# Side-chain swaps at a nanobody interface with Bacteroidales acylphosphatase

Target acylphosphatase: MKSVAITVKGRVQGVGYRFFILRHAKELGVKGFVKNLTNGDVYIEATGTPEQIDTLVKHCWSGPISSIVKEVIVEDSPNAHSSLFAIIS

Starting nanobody (VHH): QLQLVESGGGLVQPGGSLRLSCEASGFKFIIDIMGWYRQAPGKQRELVAFILRGGGARYADSVKGRFTISRDNAKNTVYLQMNSLRPEDTAIYYCAAITIGSRRYNQYWGKGTPVTVSS

Predicted starting complex, target first:
């Protein structure tokens, strides 16, 4: 199991990005959350197998059709998650 | 050892076309994401386009309909066809390679190729 913190930069708020990530995270069985940051970024914390996390990161780059992803920053995280993946405030 | 080499930049008149190429060498696998960013004097580097391993392409709004990104996975090479060039497209164009699924999520950059759009 592996835990990561992901920051997504670009035109990623108000374009269905969090719902896109939620859907894929649930399909993968990844635990954690996604939220909007006040600076316009989307922030994700995720726990899963290395393979699940890699697939989630690929989805972070692709995004929904209305989004423009400019950068995805992935860092190891000490925060392990066991709760079902959710959008939070 | 790991190296991104851009080519195809130059001086072109408004309305003209250029084709940029970038070959990534030293990678022993197909790179997950390849793309182009640009930086004009006094401005921050901005996304132009990127293309996923499977061929899905994404474009900045300022270049949609004018630029086309493509890749050759066998050569780890990415191309940018730039049509209907405008003076605001003047910048240094940087090739990027993003690797996923290694122990590190890494971004690799070329040294850049200058593009000048001027009369």
């Amino acid at each position: 199991m592996k835990s990561v913190a992901i920051t997504v930069k670009g035109r990623v708020q108000g374009v269905g990005y969090r719902f896109f990530i939620l859907r894929h995270a649930k399909e993968l069985g990844v635990k954690g959350f996604v939220k909007n940051l006040t600076n316009g970024d989307v922030y994700i914390e995720a726990t899963g197998t290395p393979e699940q996390i890699d697939t989630l990161v690929k989805h972070c780059w692709s995004g929904p059709i209305s989004s423009i992803v400019k950068e995805v920053i992935v860092e190891d995280s000490p925060n392990a998650h066991s709760s079902l993946f959710a959008i939070i405030s | 050892q790991l190296q991104l080499v851009e080519s195809g930049g130059g001086l072109v008149q408004p309305g003209g076309s250029l084709r940029l190429s970038c070959e990534a060498s030293g990678f022993k696998f197909i790179i997950d994401i390849m793309g182009w960013y640009r930086q004009a004097p006094g401005k921050q580097r901005e996304l132009v386009a990127f293309i996923l391993r499977g061929g899905g392409a994404r474009y900045a709004d300022s270049v949609k309909g004018r630029f086309t990104i493509s890749r050759d996975n066998a050569k780890n090479t990415v191309y940018l066809q730039m049509n209907s060039l405008r003076p605001e497209d003047t910048a240094i164009y940087y090739c990027a390679a993003i690797t996923i699924g290694s122990r590190r999520y890494n971004q690799y950059w070329g040294k850049g190729t200058p593009v000048t759009v001027s009369s």

The site combined a helical stretch of the target, including Asp54, Val57, Lys58, Trp61 and Ser62, with strand residues such as Lys2, Arg11, Lys70, Val72 and Val74. Binder Ile33, Phe50 and Ile98 initially lay against target Trp61, while the nanobody framework met target Lys70 and Arg11. Numbering is sequential along each chain and follows no antibody scheme.

All structures and outcomes were computed, and none was confirmed by experiment. Each mutant was made from, and compared with, the best design so far, called the reference.

## Positions across the three CDRs

Swapping binder lysine 28 to arginine was predicted to be harmless but brought no gain, so it was not kept. Neither side chain made lasting contact with the target from this CDR1 position.

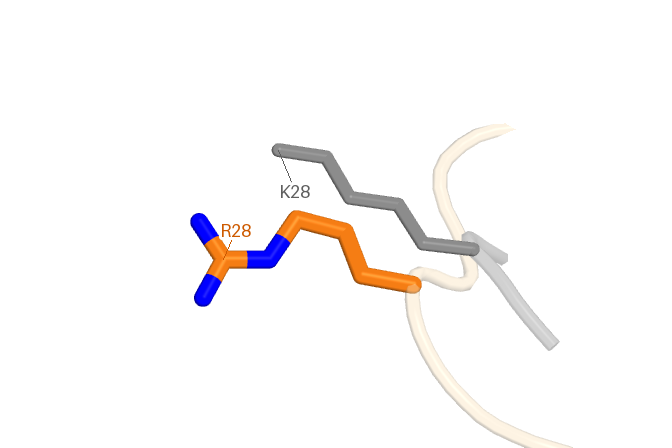
Lysine 28 to arginine, with the old side chain gray and the new one orange; target residues, blue in other close-ups, are too distant to appear. In every panel, a dashed line is a polar contact in that particular model; the description keeps to bonds found in a majority of the models.

The CDR3 swap of tyrosine 105 to lysine was predicted to be severely damaging. The ring had rested on target Val57 and Val74, and the mutant could not be placed reliably. A charged side chain probably suited this nonpolar patch poorly.

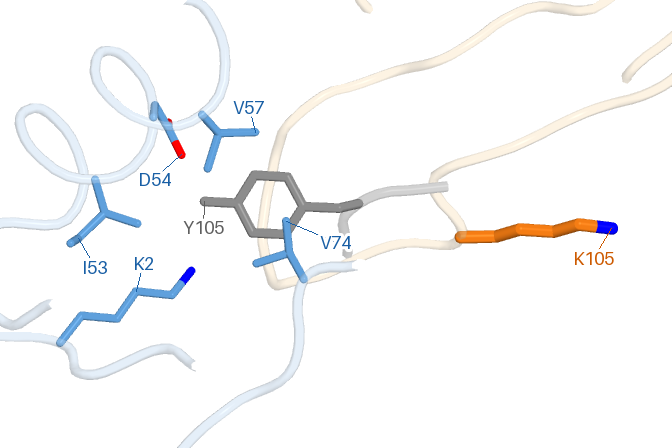
Tyrosine 105 to lysine, overlaid on the earlier pose, near target Asp54, Val57 and Val74.

With isoleucine 33 changed to leucine in CDR1, the binder greatly underperformed in silico. Isoleucine had touched target Trp61, whereas leucine gave no dependable pose. Since the two differ in branching but not size, the fit appeared to depend on shape.

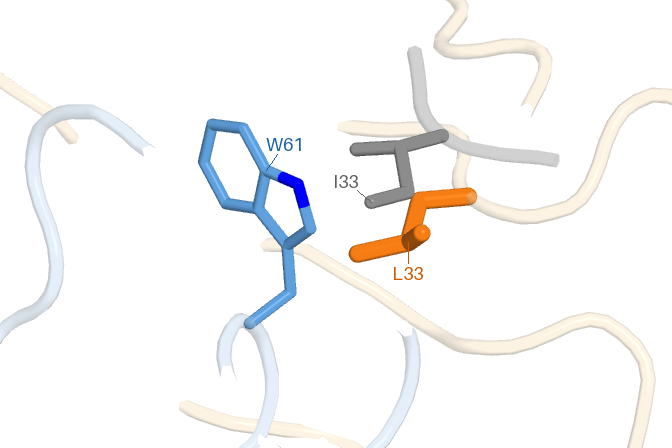
Isoleucine 33 to leucine, beside target Trp61.

Combining isoleucine 33 to glutamate with phenylalanine 50 to tryptophan was predicted to be very harmful. Both original residues had contacted target Trp61, and the mutant's placement was uncertain. Burial of a charge, crowding by the larger ring, or both could have been responsible.

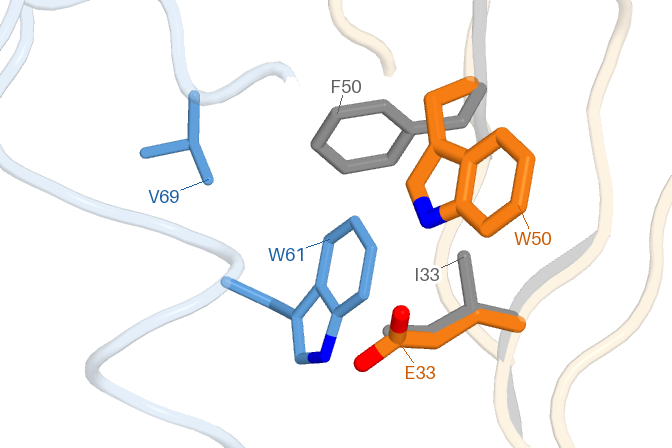
Isoleucine 33 to glutamate and phenylalanine 50 to tryptophan, overlaid on the earlier pose, with target Trp61 and Val69.

In CDR2, arginine 58 to phenylalanine was predicted to be highly damaging. Arginine had lain against target Ser62 and hydrogen-bonded to its backbone. No convincing complex emerged, perhaps because a rigid ring fitted poorly where a flexible chain had been.

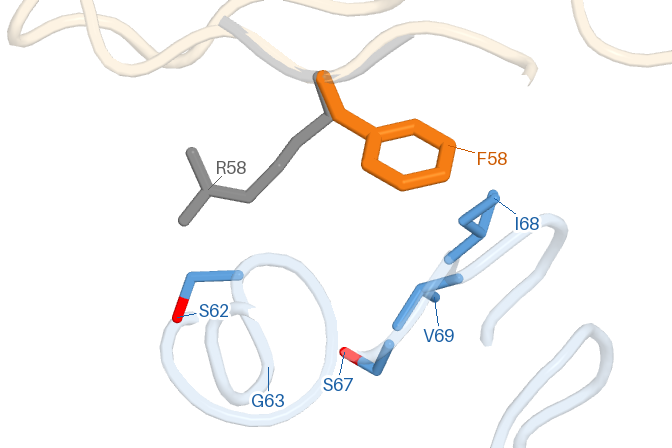
Arginine 58 to phenylalanine, overlaid on the earlier pose, near target Ser62, Gly63 and Ile68.

## CDR3 between helix and strands

The arginine 103 to glycine mutant outperformed the reference in silico and replaced it. Arginine had lacked a stable partner, whereas the glycine backbone hydrogen-bonded to target Lys2, and binder Tyr105 gained contact with target Asp54. Glycine's flexibility may have let the loop settle closer.

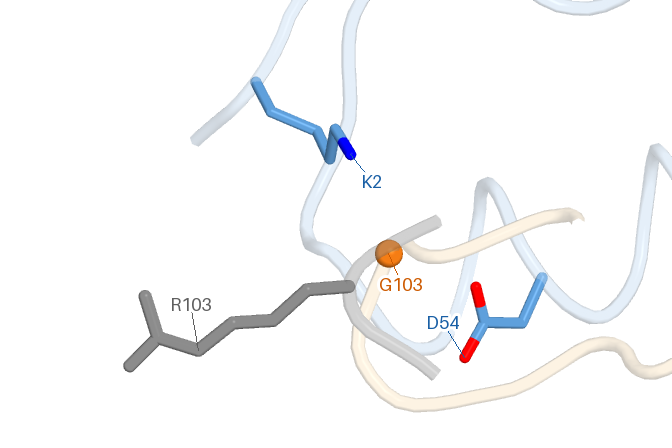
Arginine 103 to glycine, with the old binder overlaid on the new pose, near target Lys2 and Asp54.

Changing tyrosine 105 to isoleucine was predicted to be advantageous, and the swap joined Gly103 in the reference. Tyrosine had hydrogen-bonded to target Asp54 and touched Val57 and Val74. Isoleucine gave up Asp54, kept those valines and added Trp61 and Val72, suggesting a better match to the hydrophobic surface.

Neighbouring contacts also shifted. The backbone bond to target Lys2 passed from binder Gly103 to Ser102, and binder Arg104 formed a salt bridge with target Asp76 while approaching the like-charged Lys2.

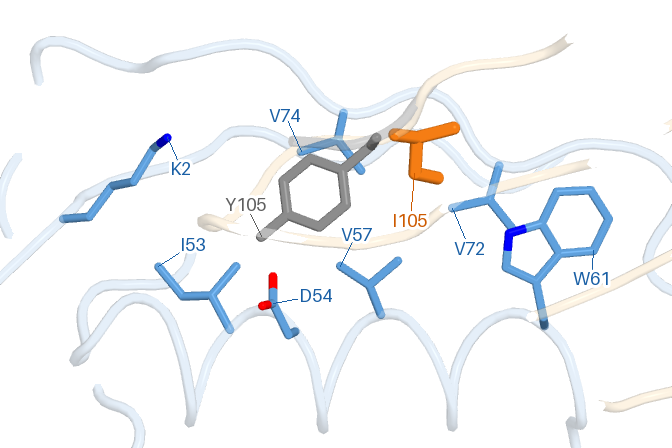
Tyrosine 105 to isoleucine, among target Asp54, Val57, Trp61, Val72 and Val74.

## The end of the target helix

Swapping binder arginine 58 to tyrosine was predicted to be very harmful. Arginine's contacts with target Ser62 gave way to an unreliable pose, as with phenylalanine. The added hydroxyl apparently did not make an aromatic ring acceptable here.

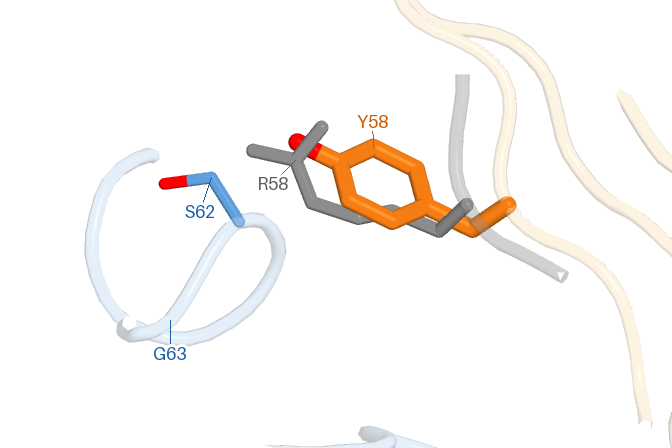
Arginine 58 to tyrosine, beside target Ser62 and Gly63.

Arginine 58 to threonine was predicted to be tolerated, with no clear gain, and the reference kept arginine. Threonine traded the target Ser62 contacts for packing against Ile68, while binder Ser102 lost its bond to target Lys2. The bond to Ser62 therefore seemed dispensable, possibly because the new packing compensated.

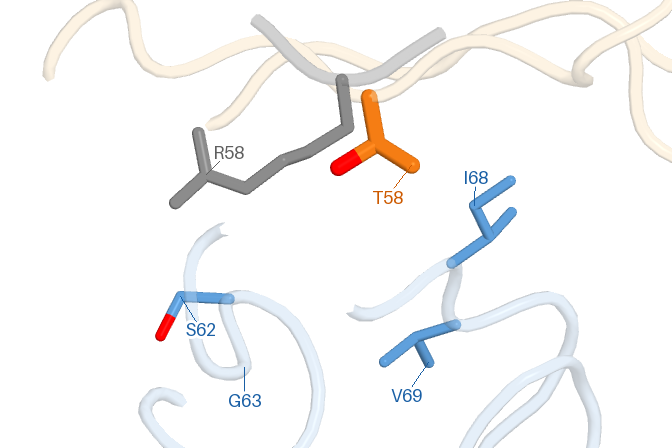
Arginine 58 to threonine, near target Ser62 and Ile68.

A mutant pairing arginine 58 to alanine with isoleucine 98 to leucine underperformed by a wide margin in silico. The original residues had met target Ser62 and Trp61, respectively, and no trustworthy pose remained. Neither swap was tested alone, so the loss could not be assigned.

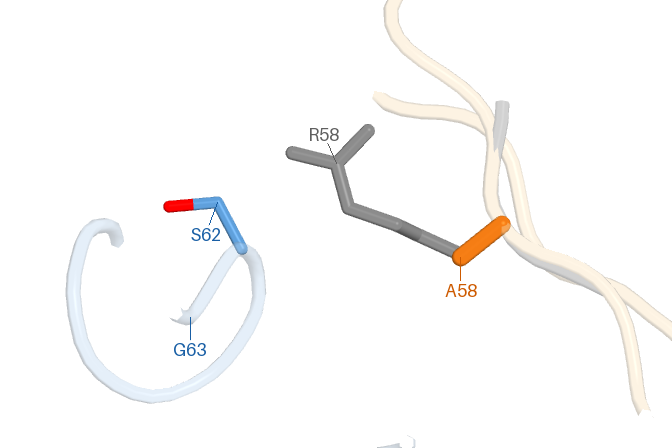
Arginine 58 to alanine, overlaid on the earlier pose, beside target Ser62 and Gly63.

## The flanks near target Lys2 and Ser62

In CDR3, glycine 103 to histidine was predicted to be severely damaging. The glycine backbone had by then been bonded to target Asp54, and the mutant lacked a well-defined binding mode. As with the original arginine, a large side chain may have hindered the loop's approach.

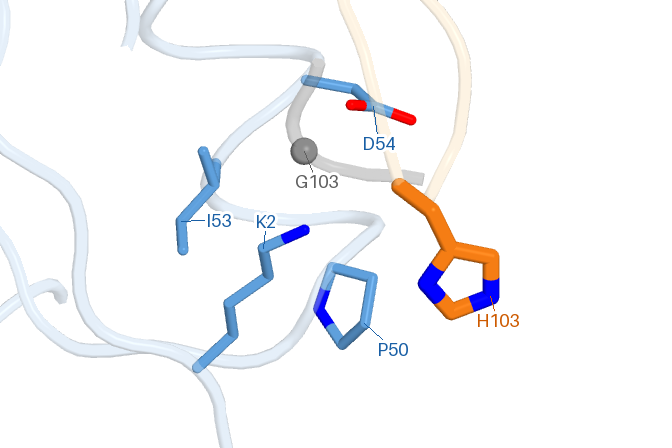
Glycine 103 to histidine, overlaid on the earlier pose, near target Lys2, Pro50, Ile53 and Asp54.

Together, arginine 104 to serine and isoleucine 105 to tyrosine underperformed in silico. Serine lost the salt bridge to target Asp76, and tyrosine regained Asp54 at the expense of Trp61 and Val72. Binder Ser102 also released target Lys2. Tyrosine had already compared unfavourably with isoleucine, so serine's share was unclear.

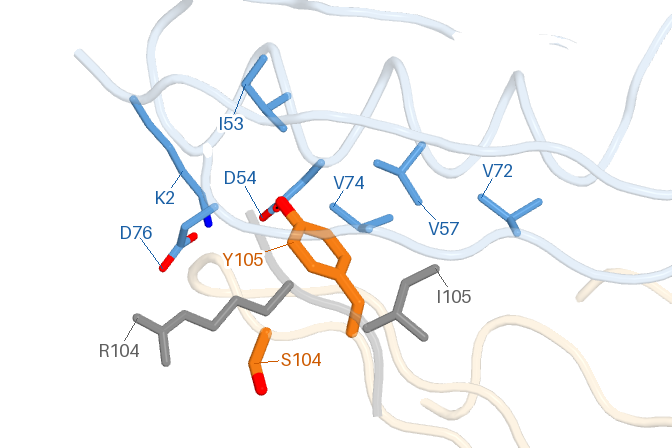
Arginine 104 to serine and isoleucine 105 to tyrosine, with target Asp54, Val57, Val72, Val74 and Asp76.

On its own, arginine 104 to tyrosine was predicted to be harmful. Tyrosine lay against target Lys2 and Asp76 and hydrogen-bonded to both, but the salt bridge and the bond from binder Ser102 to Lys2 disappeared. Those losses seemingly outweighed the new contacts and the relief of charge repulsion.

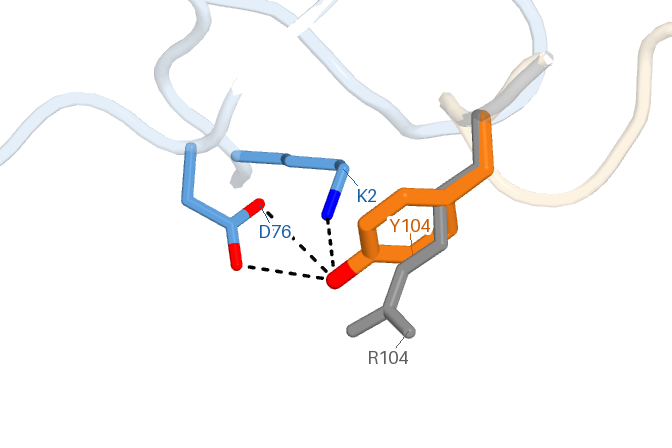
Arginine 104 to tyrosine, beside target Lys2 and Asp76.

The double swap of arginine 58 to lysine and isoleucine 98 to valine was predicted to be damaging. Lysine bonded to the backbone of target Ser62 and Pro64, and valine still reached Trp61, but binder Ile105 lost contact with target Val57. Looser packing was a plausible cause, although the swaps could not be separated.

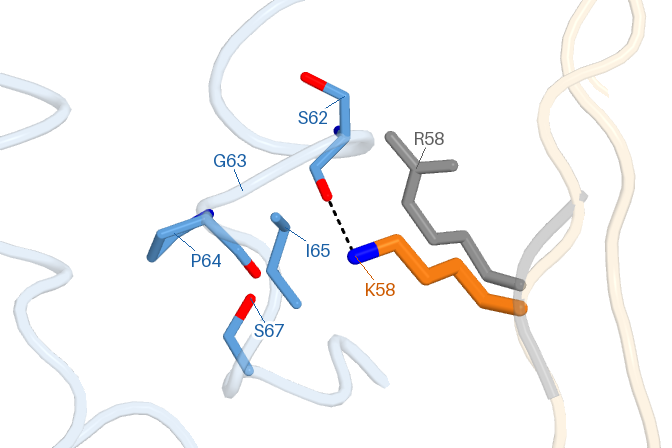
Arginine 58 to lysine, near target Ser62, Gly63 and Pro64.

When arginine 104 to tyrosine was combined with asparagine 106 to glycine, the mutant greatly underperformed in silico. Tyrosine only grazed target Lys2, Asp54 and Asp76, and binder Ser102 again lost its bond to Lys2. Position 106 had no persistent contact either way, but the loss exceeded that from Tyr104 alone, suggesting that glycine unsettled the loop.

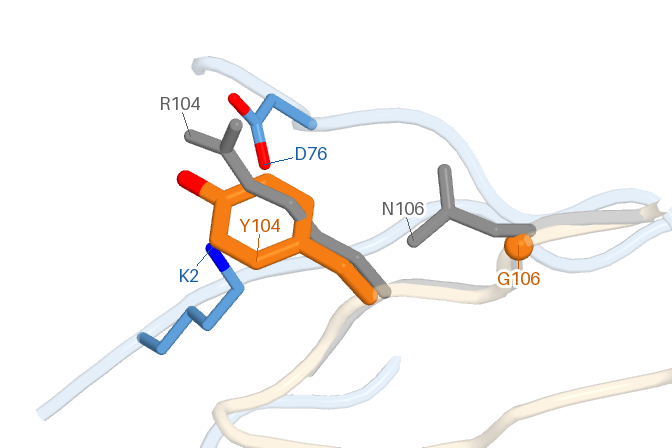
Arginine 104 to tyrosine and asparagine 106 to glycine, with target Lys2 and Asp76.

## CDR1 and CDR2 along the helix

Swapping binder phenylalanine 50 to lysine was predicted to be highly damaging. The ring had leaned on target Trp61, and the mutant could not be positioned with confidence. Lysine probably brought an unpaired charge into a nonpolar contact.

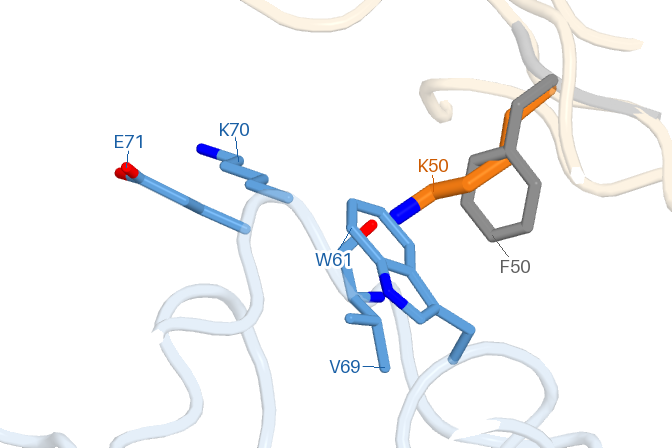
Phenylalanine 50 to lysine, overlaid on the earlier pose, near target Trp61, Val69 and Lys70.

Aspartate 32 to glutamine was predicted to be very harmful. Glutamine still touched target Lys58 but could not preserve the salt bridge, which may have helped to align the binder. In CDR3, Ile100 lost target Val57, Arg104 moved away from target Lys2, and the backbone bond to Lys2 shifted from Ser102 to Gly103.

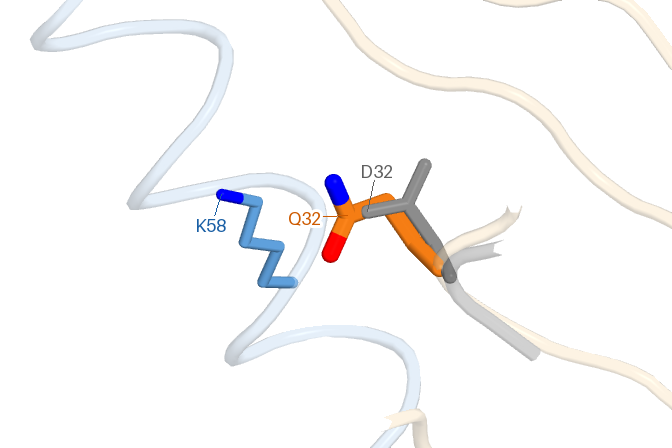
Aspartate 32 to glutamine, beside target Lys58.

The phenylalanine 50 to valine mutant underperformed heavily in silico. Valine lost target Trp61 and found no other steady partner. Hydrophobic character without sufficient reach thus appeared inadequate here.

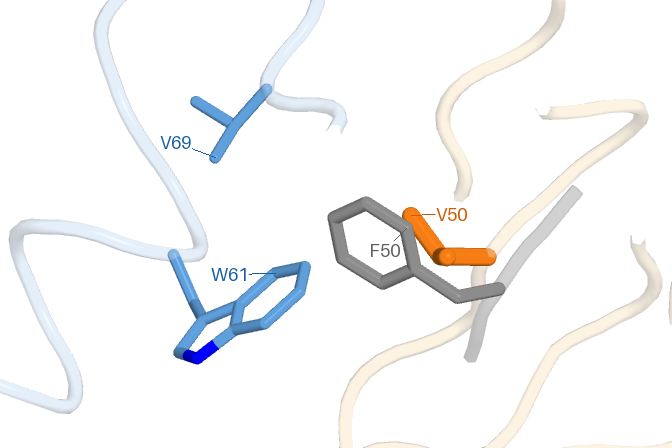
Phenylalanine 50 to valine, near target Trp61 and Val69.

Leucine 52 to phenylalanine, together with threonine 99 to isoleucine, was predicted to be helpful, and both swaps entered the reference. Phenylalanine retained leucine's contact with target Ser62 and extended to Trp61, while binder Arg58 gained a further hydrogen bond to Ser62. Position 99 in CDR3 had no stable target contact before or after. Aromatic packing offered a likely explanation, but neither swap was isolated.

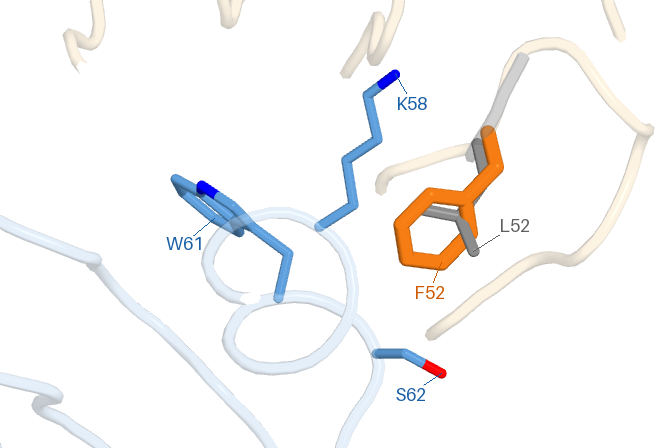
Leucine 52 to phenylalanine, near target Lys58, Trp61 and Ser62.

## The interface as a whole

The best design carried Phe52, Ile99, Gly103 and Ile105, and it far outperformed the starting nanobody in silico, with a confidently predicted interface.

Final nanobody: QLQLVESGGGLVQPGGSLRLSCEASGFKFIIDIMGWYRQAPGKQRELVAFIFRGGGARYADSVKGRFTISRDNAKNTVYLQMNSLRPEDTAIYYCAAIIIGSGRINQYWGKGTPVTVSS

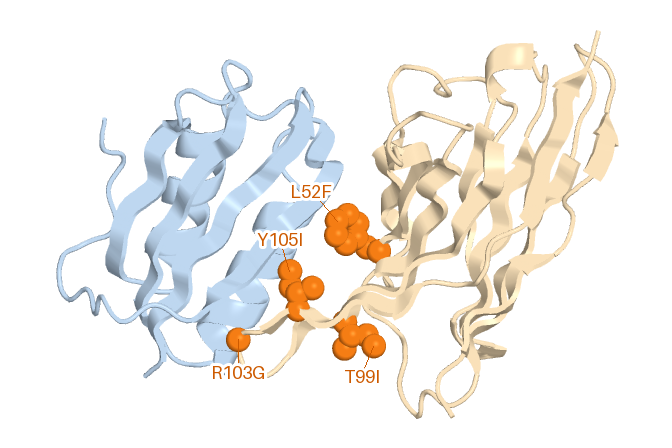
The final complex, with the target pale blue, the binder pale orange and side chains that differ from the start as orange spheres.

The predictions favoured a closely fitted hydrophobic surround for target Trp61, made of branched isoleucines at binder positions 33 and 98 and phenylalanines at 50 and 52, the last tested only alongside Ile99. In CDR3, they favoured glycine at 103 and isoleucine at 105 against target Val57, Val72 and Val74, with the loop backbone bonding to target Lys2 and Asp54. Binder Ile100 and the framework residues Tyr37, Leu47 and Asp61 also contacted the target but were never varied.

Around this core, the preferred charges were an acid at binder position 32, facing target Lys58, and arginine at 104, facing target Asp76, although the latter bridge was not among the final design's contacts. Binder position 58 accepted arginine or threonine. The predictions argued against aromatic rings at 58, lysine at 50 or 105, a short side chain at 50, altered branching at 33, bulk at 103 and loss of the charge at 32.